# Minibinder mutations against a prebacteriocin, trial by trial

The target is a prebacteriocin from Schleiferilactobacillus; the sequence shown may be one domain of it.

Target sequence: MNTKEKKLFQALDQAYMDPDVKKDPSLTAMIEENAEVLNASDSNDAYIHAVANLANGISQYYLTHRGVPEVLMSIYQLIKADIPEAHVDADYYRKKAEAIGLSFFPVIFH

Starting binder: PSMREALERVKRAVGDEEEYRREARRALELVEERVGELDEEEAARVRRHAEEVERLLRDAPGGSQVRKALIISYLKGIAAILER

Predicted structure:
Amino acid sequence: MNTKEKKLFQALDQAYMDPDVKKDPSLTAMIEENAEVLNASDSNDAYIHAVANLANGISQYYLTHRGVPEVLMSIYQLIKADIPEAHVDADYYRKKAEAIGLSFFPVIFH
Amino acid sequence: PSMREALERVKRAVGDEEEYRREARRALELVEERVGELDEEEAARVRRHAEEVERLLRDAPGGSQVRKALIISYLKGIAAILER
Repeated sequence: MNTKEKKLFQALDQAYMDPDVKKDPSLTAMIEENAEVLNASDSNDAYIHAVANLANGISQYYLTHRGVPEVLMSIYQLIKADIPEAHVDADYYRKKAEAIGLSFFPVIFH
Repeated sequence: PSMREALERVKRAVGDEEEYRREARRALELVEERVGELDEEEAARVRRHAEEVERLLRDAPGGSQVRKALIISYLKGIAAILER
């Protein structure tokens, strides 16, 4: 693993042990899947793939549960500068809700 | 020696990092002894899983719970192929 992958893997490992994460199989699965991606390859592509997956997974969880465990928010902050342009919309919506002084996260129909 | 017995030894060793790693390496040795029993497609799947276990063992810092979960998951996949 390169330096960025190592930092992200360590953050995933810490989040894996968090009680709020352990209660939720969807969160433990998200962590396991992305830890596997980072472990399988040293490539920048593997890092960006994991970043994109985590950004999407954390954002979708936040939208559906009106929040996310603090350790996952910390992971989002760790990776946000590296989120591919196609996944930037979740950060935009969070900032927009904060700017209007509301805790609402838009409900997205899928 | 069965892969299911090897997997059980790995699971029992999760509390001791050196024992865990030793038992995981012993499981990999058993895989190498038995992969020849499989057809080409199954052997390729087993070898890919074994390679990931070896990578996880090389890249320790020790004590990672997510790394132990991944090793056990890969070994379960191998056992399912070799024992059925």

No measured affinities underlie what follows: the structures and the binding outcomes alike are computed predictions.

## Trial 1: p.Arg55Phe with p.Gln65Glu

In the starting design, the binder's Arg55, on helix 3, hydrogen-bonds through its side chain to the backbone of the target's Asn39 and rests against Asn39 and Ala40. Gln65, at the start of helix 4, makes a backbone hydrogen bond to the target's Asp13 and touches Met17. After p.Arg55Phe and p.Gln65Glu together, how well does this binder bind?

Probably less well than before, so the starting design remains the parent. The model finds no reliable placement for either new side chain. One likely factor is charge: Glu65 brings a negative group towards the target's Asp13, also negative. The pair was made together, so the blame can't be divided.

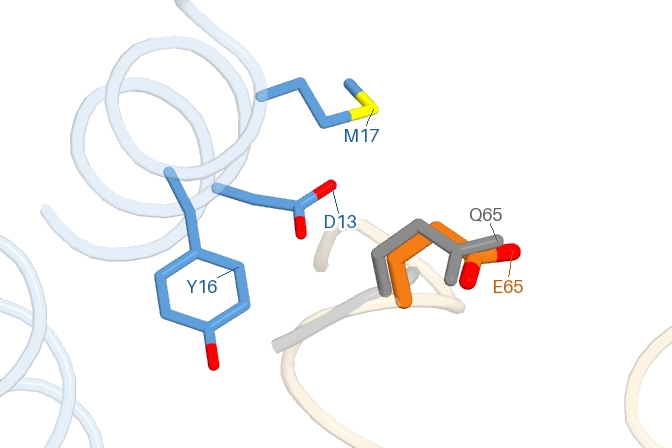
Close-up of p.Gln65Glu laid onto the earlier design's pose, with the old side chain in gray, the new one in orange and the target's Asp13, Tyr16 and Met17 in blue. Dashes in these pictures mark polar contacts in a single prediction; the discussion ignores those that don't recur across predictions.

## Trial 2: p.Gln65Pro

Gln65 is changed alone this time, again from a backbone hydrogen bond to the target's Asp13 and contact with Met17. When comparing with the parent, has the p.Gln65Pro version improved binding to the target?

No, binding is predicted to decline, and the mutation is dropped. Pro65 has no dependable modelled position. Proline's ring closes onto its own backbone, which probably suits neither the helix nor the hydrogen bond made there.

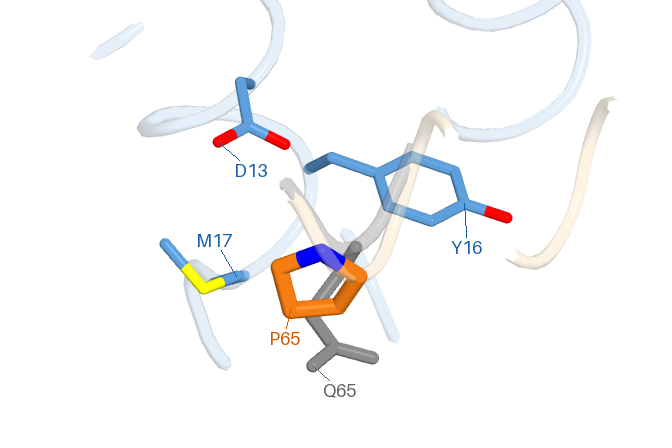
Close-up of p.Gln65Pro laid onto the earlier design's pose, with the target's Asp13, Tyr16 and Met17.

## Trial 3: p.Gln65Tyr

The same glutamine, with the same two target neighbors, now gives way to a large aromatic residue. What is the binding outcome of p.Gln65Tyr?

A predicted reduction; the parent keeps its glutamine. Tyr65 can't be placed with confidence, so the contacts offer no explanation.

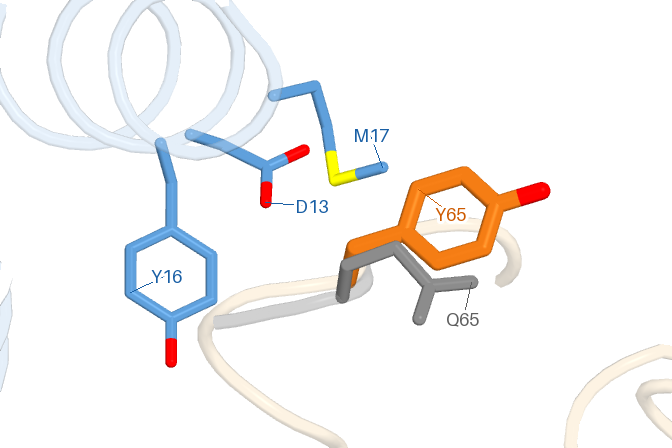
Close-up of p.Gln65Tyr, with the target's Asp13, Tyr16 and Met17.

## Trial 4: p.Val66Leu with p.Arg67Gln

Val66, on helix 4, touches the target's Phe9, Asp13, Tyr16 and Glu32, and its backbone hydrogen-bonds to Asp13. Its neighbor Arg67 lies against Phe9. After p.Val66Leu and p.Arg67Gln, how well does this binder bind?

Probably less well than the parent, which stays unchanged. Neither new residue has a trustworthy modelled position. From this trial alone, there is no telling which of the two does the harm.

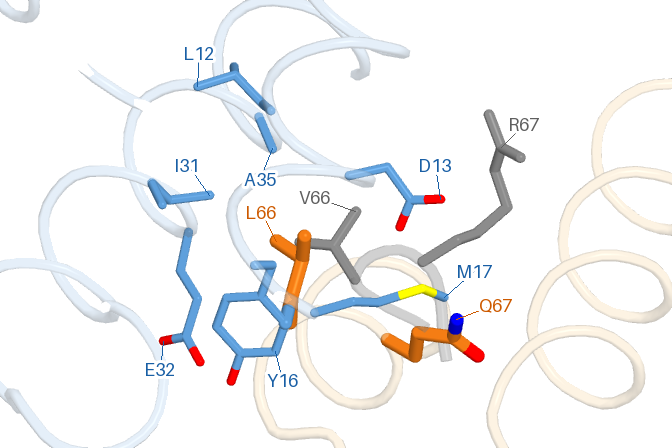
Close-up of p.Val66Leu and p.Arg67Gln, with the target's Leu12, Asp13, Tyr16, Met17, Ile31, Glu32 and Ala35.

## Trial 5: p.Val66Ile

Val66 changes alone, to a side chain that is one carbon larger and equally greasy. Comparing with the parent, does the p.Val66Ile version bind the target better?

No, binding is predicted to decline, and valine stays. The placement of Ile66 is uncertain. Isoleucine keeps valine's branching next to the backbone, so extra size and greasiness alone are evidently not enough in the model.

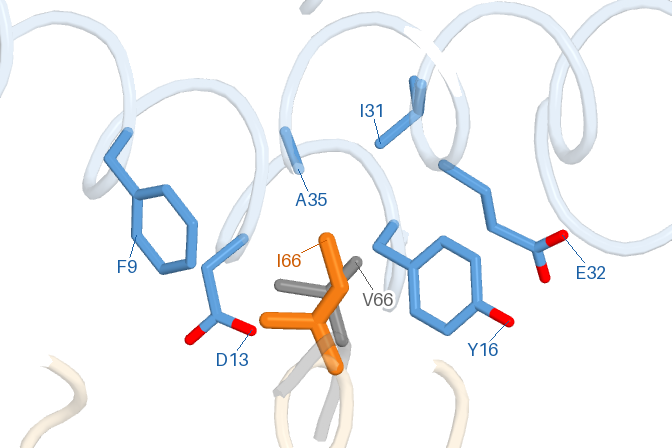
Close-up of p.Val66Ile laid onto the earlier design's pose, with the target's Phe9, Asp13, Tyr16, Ile31, Glu32 and Ala35.

## Trial 6: p.Val66Leu

Here Val66 becomes leucine while Arg67 is left alone. Leucine has as many carbons as isoleucine, but branches farther from the backbone. What is the binding outcome of p.Val66Leu?

A large predicted improvement, and this version becomes the parent. Leu66 keeps Val66's contacts and its backbone hydrogen bond to the target's Asp13, and adds Leu12, Ile31 and Ala35. The likely reason is that leucine's shape fills this mostly greasy patch better. Set beside trial 4, the result also suggests that p.Arg67Gln did the damage there. Losing the touch on Phe9 is not an obvious cause, since Arg67 loses it here too.

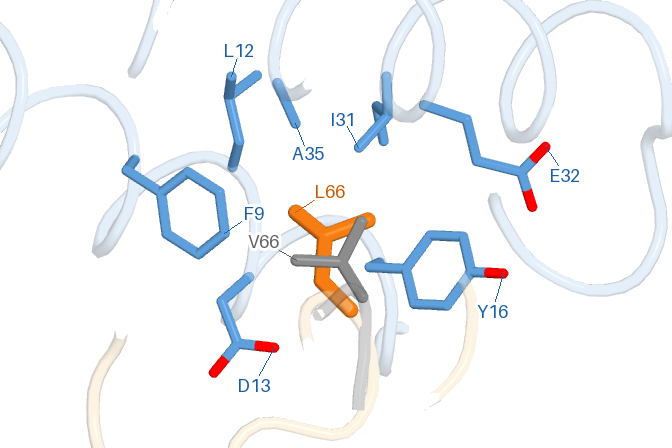
Close-up of p.Val66Leu, with the target's Phe9, Leu12, Asp13, Tyr16, Ile31, Glu32 and Ala35.

## Trial 7: p.Glu52Gln, p.Arg55Glu and p.Pro61Lys

In the new parent, Glu52 on helix 3 hydrogen-bonds to the target's Asn39 through both backbone and side chain, and touches Ala40. Arg55 rests on Asn39, its side chain hydrogen-bonding to the backbone of Ala40. Pro61, in a loop, meets Phe9 and Gln10. After all three mutations, how well does this binder bind?

Probably far less well than before, so none is kept. Gln52 retains a hydrogen bond to Asn39, but Glu55 and Lys61 hold no lasting contact with the target. Reversing the charge at position 55 is a plausible contributor, though the three changes can't be separated.

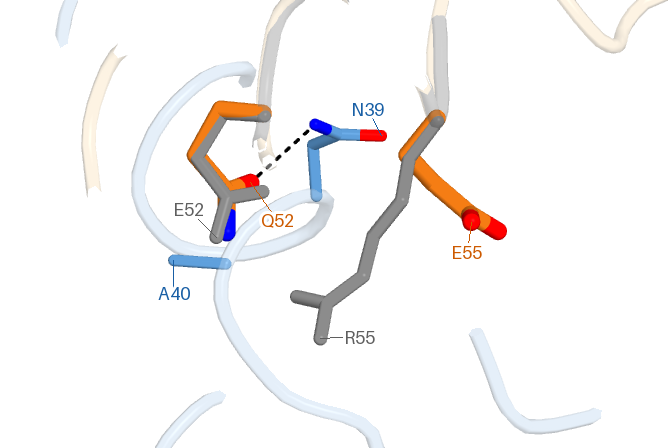
Close-up of p.Glu52Gln and p.Arg55Glu, the old binder laid onto the new pose, with the target's Asn39 and Ala40.

## Trial 8: p.Asp16Glu, p.Leu28Met and p.Glu52Asn

Asp16, in a loop, and Leu28, on helix 2, don't touch the target. Glu52 has the Asn39 and Ala40 contacts just described. Comparing with the parent, has this triple mutant improved binding to the target?

Yes, binding is predicted to improve, and all three mutations are carried forward. Yet Asn52 keeps only the backbone hydrogen bond to Asn39, and residues 16 and 28 remain out of contact. The contacts don't explain the gain, and no single mutation can claim it.

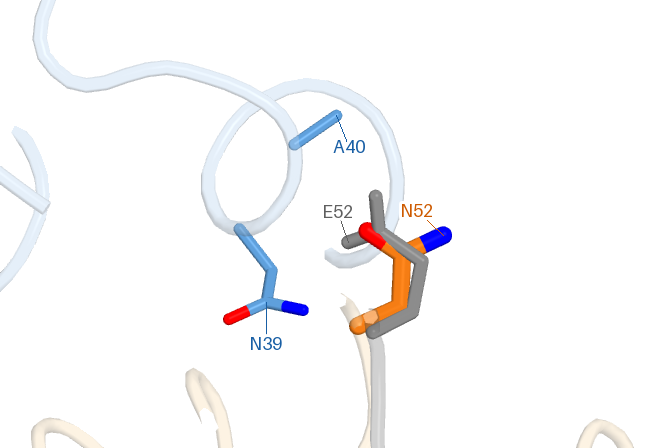
Close-up of p.Glu52Asn, with the target's Asn39 and Ala40.

## Trial 9: p.Ala60Trp with p.Gln65Trp

Ala60, in a loop, touches the target's Phe9. Gln65 still has its backbone hydrogen bond to Asp13 and its contact with Met17. What is the binding outcome of putting tryptophan at both positions?

No meaningful shift is predicted, and the parent stays as it is. Trp65 lies against Tyr16 and Met17 but gives up the hydrogen bond to Asp13, while Trp60 finds no steady partner. Aromatic contact gained may roughly offset polar contact lost.

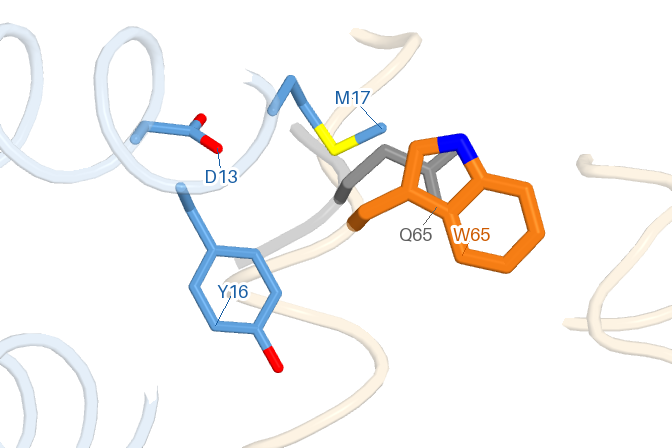
Close-up of p.Gln65Trp, with the target's Asp13, Tyr16 and Met17.

## Trial 10: p.Arg55Thr with p.Ala69Trp

In this parent, Arg55 touches the target's Asn39 and forms a salt bridge with Asp42. Ala69, on helix 4, sits against Tyr16. After p.Arg55Thr and p.Ala69Trp, how well does this binder bind?

Probably less well than before; neither mutation is kept. Thr55 still touches Asn39 but, being uncharged, can't form the salt bridge. Trp69 meets Glu32 instead of Tyr16, and the binder's Leu70 loses its own contact with Glu32. Either change could be responsible.

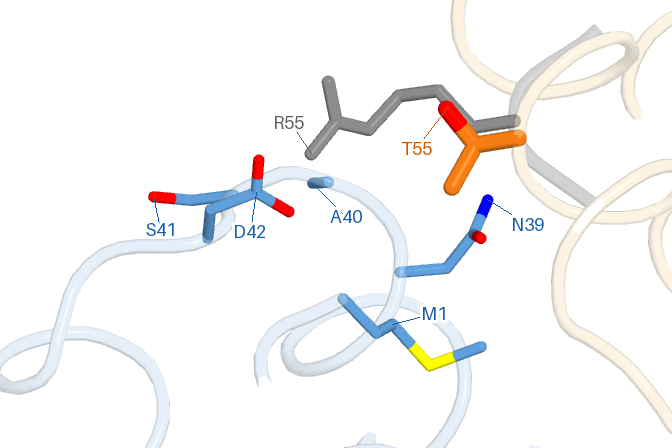
Close-up of p.Arg55Thr, with the target's Met1, Asn39, Ala40, Ser41 and Asp42.

## Trial 11: p.Gly15Glu

Gly15 lies in a loop and makes no steady contact with the target. Comparing with the parent, does the p.Gly15Glu version bind better?

No, binding is predicted to decline, and glycine stays. Glu15 doesn't reach the target either, so the contacts leave the result unexplained.

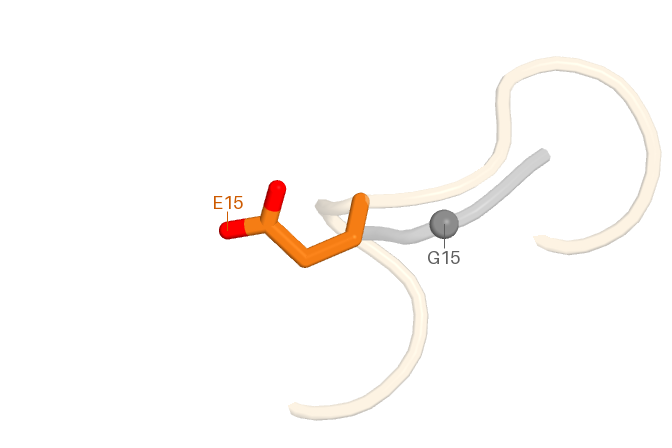
Close-up of p.Gly15Glu, with no target residue near enough to be drawn.

## Trial 12: p.Ala69Met

Ala69, small and against the target's Tyr16, is now changed alone. What is the binding outcome of p.Ala69Met?

A predicted reduction, so alanine remains. Met69 still touches Tyr16, which means the contact itself isn't what is missing. Perhaps there is little room here for a larger side chain, which would also fit the poorer result for the pair containing Trp69.

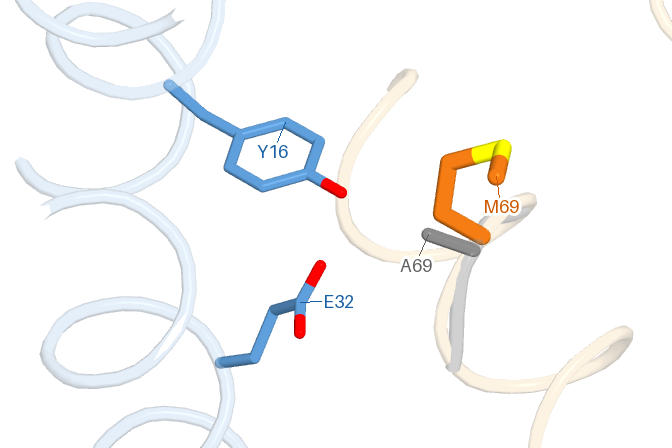
Close-up of p.Ala69Met, with the target's Tyr16 and Glu32.

## Trial 13: p.Ser64His with p.Gln65Tyr

Ser64, in the loop just before helix 4, hydrogen-bonds to the target's Asp13 through its side chain. Gln65 makes its usual contacts with Asp13 and Met17. After p.Ser64His and p.Gln65Tyr, how well does this binder bind?

Probably far less well than the parent, which is retained. Tyr65 preserves both of Gln65's contacts, whereas His64 has only a marginal touch on Asp13. The lost hydrogen bond may therefore matter, but tyrosine at 65 also did poorly alone, in the earlier parent.

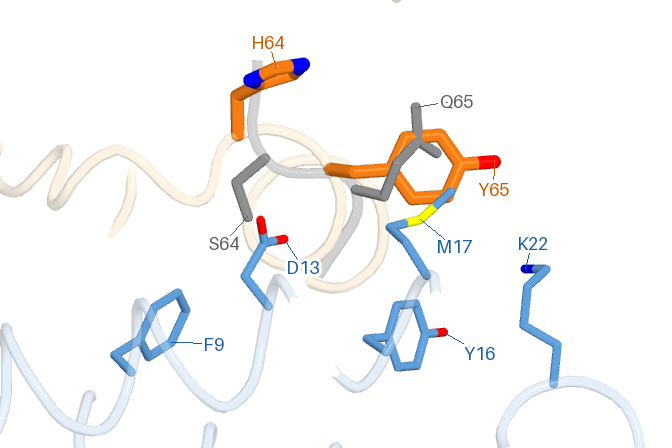
Close-up of p.Gln65Tyr and p.Ser64His, with the target's Phe9, Asp13, Tyr16, Met17 and Lys22.

## Trial 14: p.Asp59Tyr with p.Leu70Phe

Asp59, on helix 3, hydrogen-bonds through its side chain to the backbone of the target's Met1 and touches Lys6, though it also sits near the like-charged Asp42. Leu70, on helix 4, contacts Phe9, Glu32, Ala35 and Glu36. Comparing with the parent, has this double mutant improved binding?

No, a large decline is predicted, and both mutations are discarded. Neither new aromatic residue is placed reliably, so the contacts can't say which one hurts.

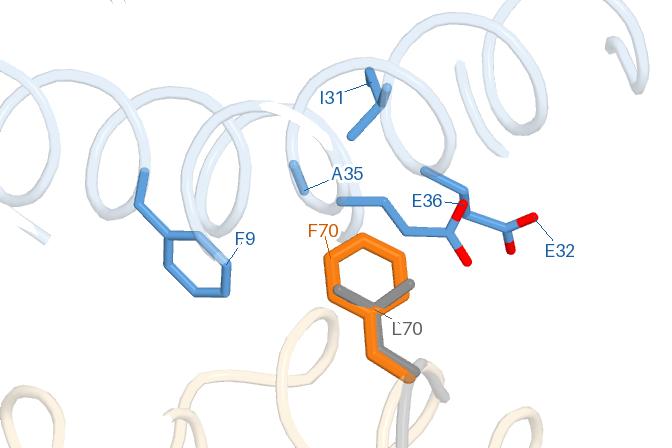
Close-up of p.Leu70Phe laid onto the earlier design's pose, with the target's Phe9, Ile31, Glu32, Ala35 and Glu36.

## Trial 15: p.Arg55Lys with p.Gly77Arg

Arg55 touches the target's Asn39 and pairs with Asp42. Gly77, on helix 4, makes no steady contact. What is the binding outcome of p.Arg55Lys with p.Gly77Arg?

A predicted improvement, and the pair enters the parent. Lys55 hydrogen-bonds through its side chain to the backbones of Asn39 and Ala40, while Arg77 forms a new salt bridge with the target's Glu36. That opposite-charge pairing is a reasonable partial explanation, but the two mutations weren't tested apart. Some contacts made by Leu56 and Asp59 are lost.

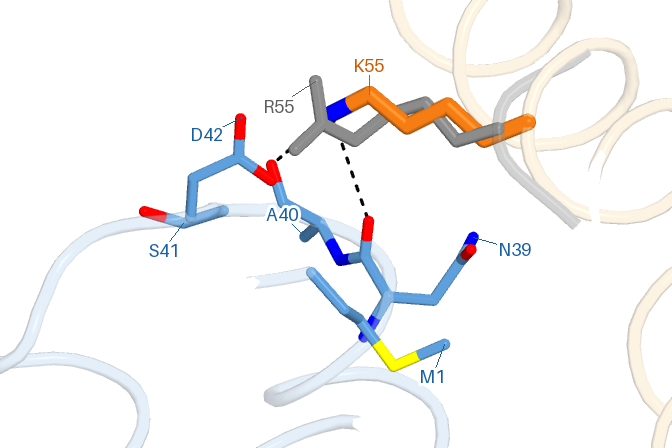
Close-up of p.Arg55Lys, with the target's Met1, Asn39, Ala40, Ser41 and Asp42.

## Trial 16: p.Asp59Tyr, p.Leu66Phe and p.Leu70Glu

Asp59 now only grazes the target's Met1. Leu66 fills the patch formed by Phe9, Leu12, Asp13, Tyr16, Ile31, Glu32 and Ala35, and Leu70 touches Phe9, Glu32, Ala35 and Glu36. After these three mutations, how well does this binder bind?

Probably far less well than before, and none is adopted. No new side chain has a confident position. Glu70 would put a negative charge near Glu32 and Glu36, a likely problem, but its share of the loss can't be isolated.

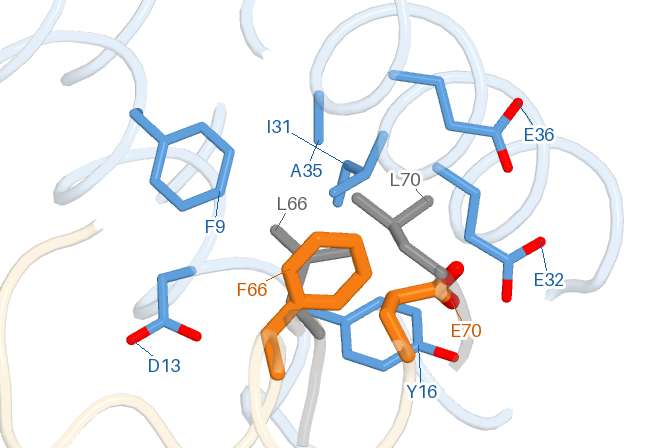
Close-up of p.Leu66Phe and p.Leu70Glu, with the target's Phe9, Asp13, Tyr16, Ile31, Glu32, Ala35 and Glu36.

## The resulting design

The best design overall is the one from trial 15. It carries p.Asp16Glu, p.Leu28Met, p.Glu52Asn, p.Arg55Lys, p.Val66Leu and p.Gly77Arg, and is predicted to bind far better than the start.

Final binder: PSMREALERVKRAVGEEEEYRREARRAMELVEERVGELDEEEAARVRRHAENVEKLLRDAPGGSQLRKALIISYLKRIAAILER

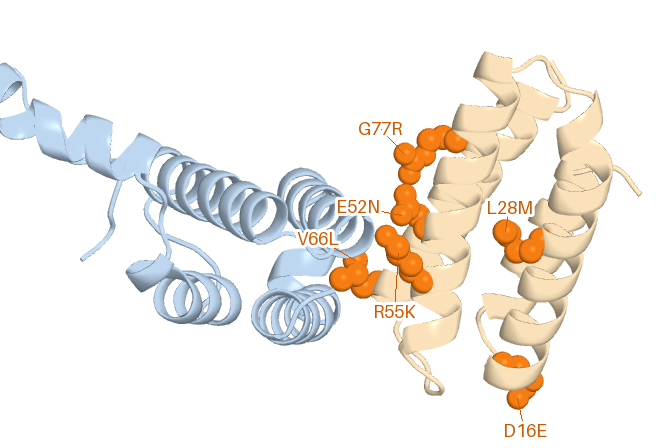
The whole final complex, with the target in pale blue, the binder in pale orange and the side chains that differ from the start as orange spheres.

## What this target wants from a binder

The predictions favor a greasy center on helix 4. Position 66 carries the clearest lesson: leucine is strongly preferred to valine, isoleucine does worse than valine, and phenylalanine appears only in a failed combination. Leu70 extends this center, and both combinations that replaced it did far worse, though Asp59 changed each time too. Position 69 seems to want a small residue such as alanine.

Around the target's Asp13, the predictions favor keeping Ser64 and Gln65. Proline and tyrosine at 65 each do worse alone; tryptophan, tried only with a second mutation, is roughly neutral. Arg67 also looks worth keeping.

At the edges, charge seems to count. Position 55 appears to suit a long, positive side chain: lysine belongs to an improved pair, while phenylalanine, glutamate and threonine all sit in poorer combinations. Arg77 can pair with the target's Glu36, and added negative charge near Asp13, Glu32 or Glu36 is best avoided. Asparagine at 52 came with a gain, but its own share is unknown.

Finally, residues away from the interface aren't automatically free to change: p.Gly15Glu is predicted to weaken binding without touching the target at all.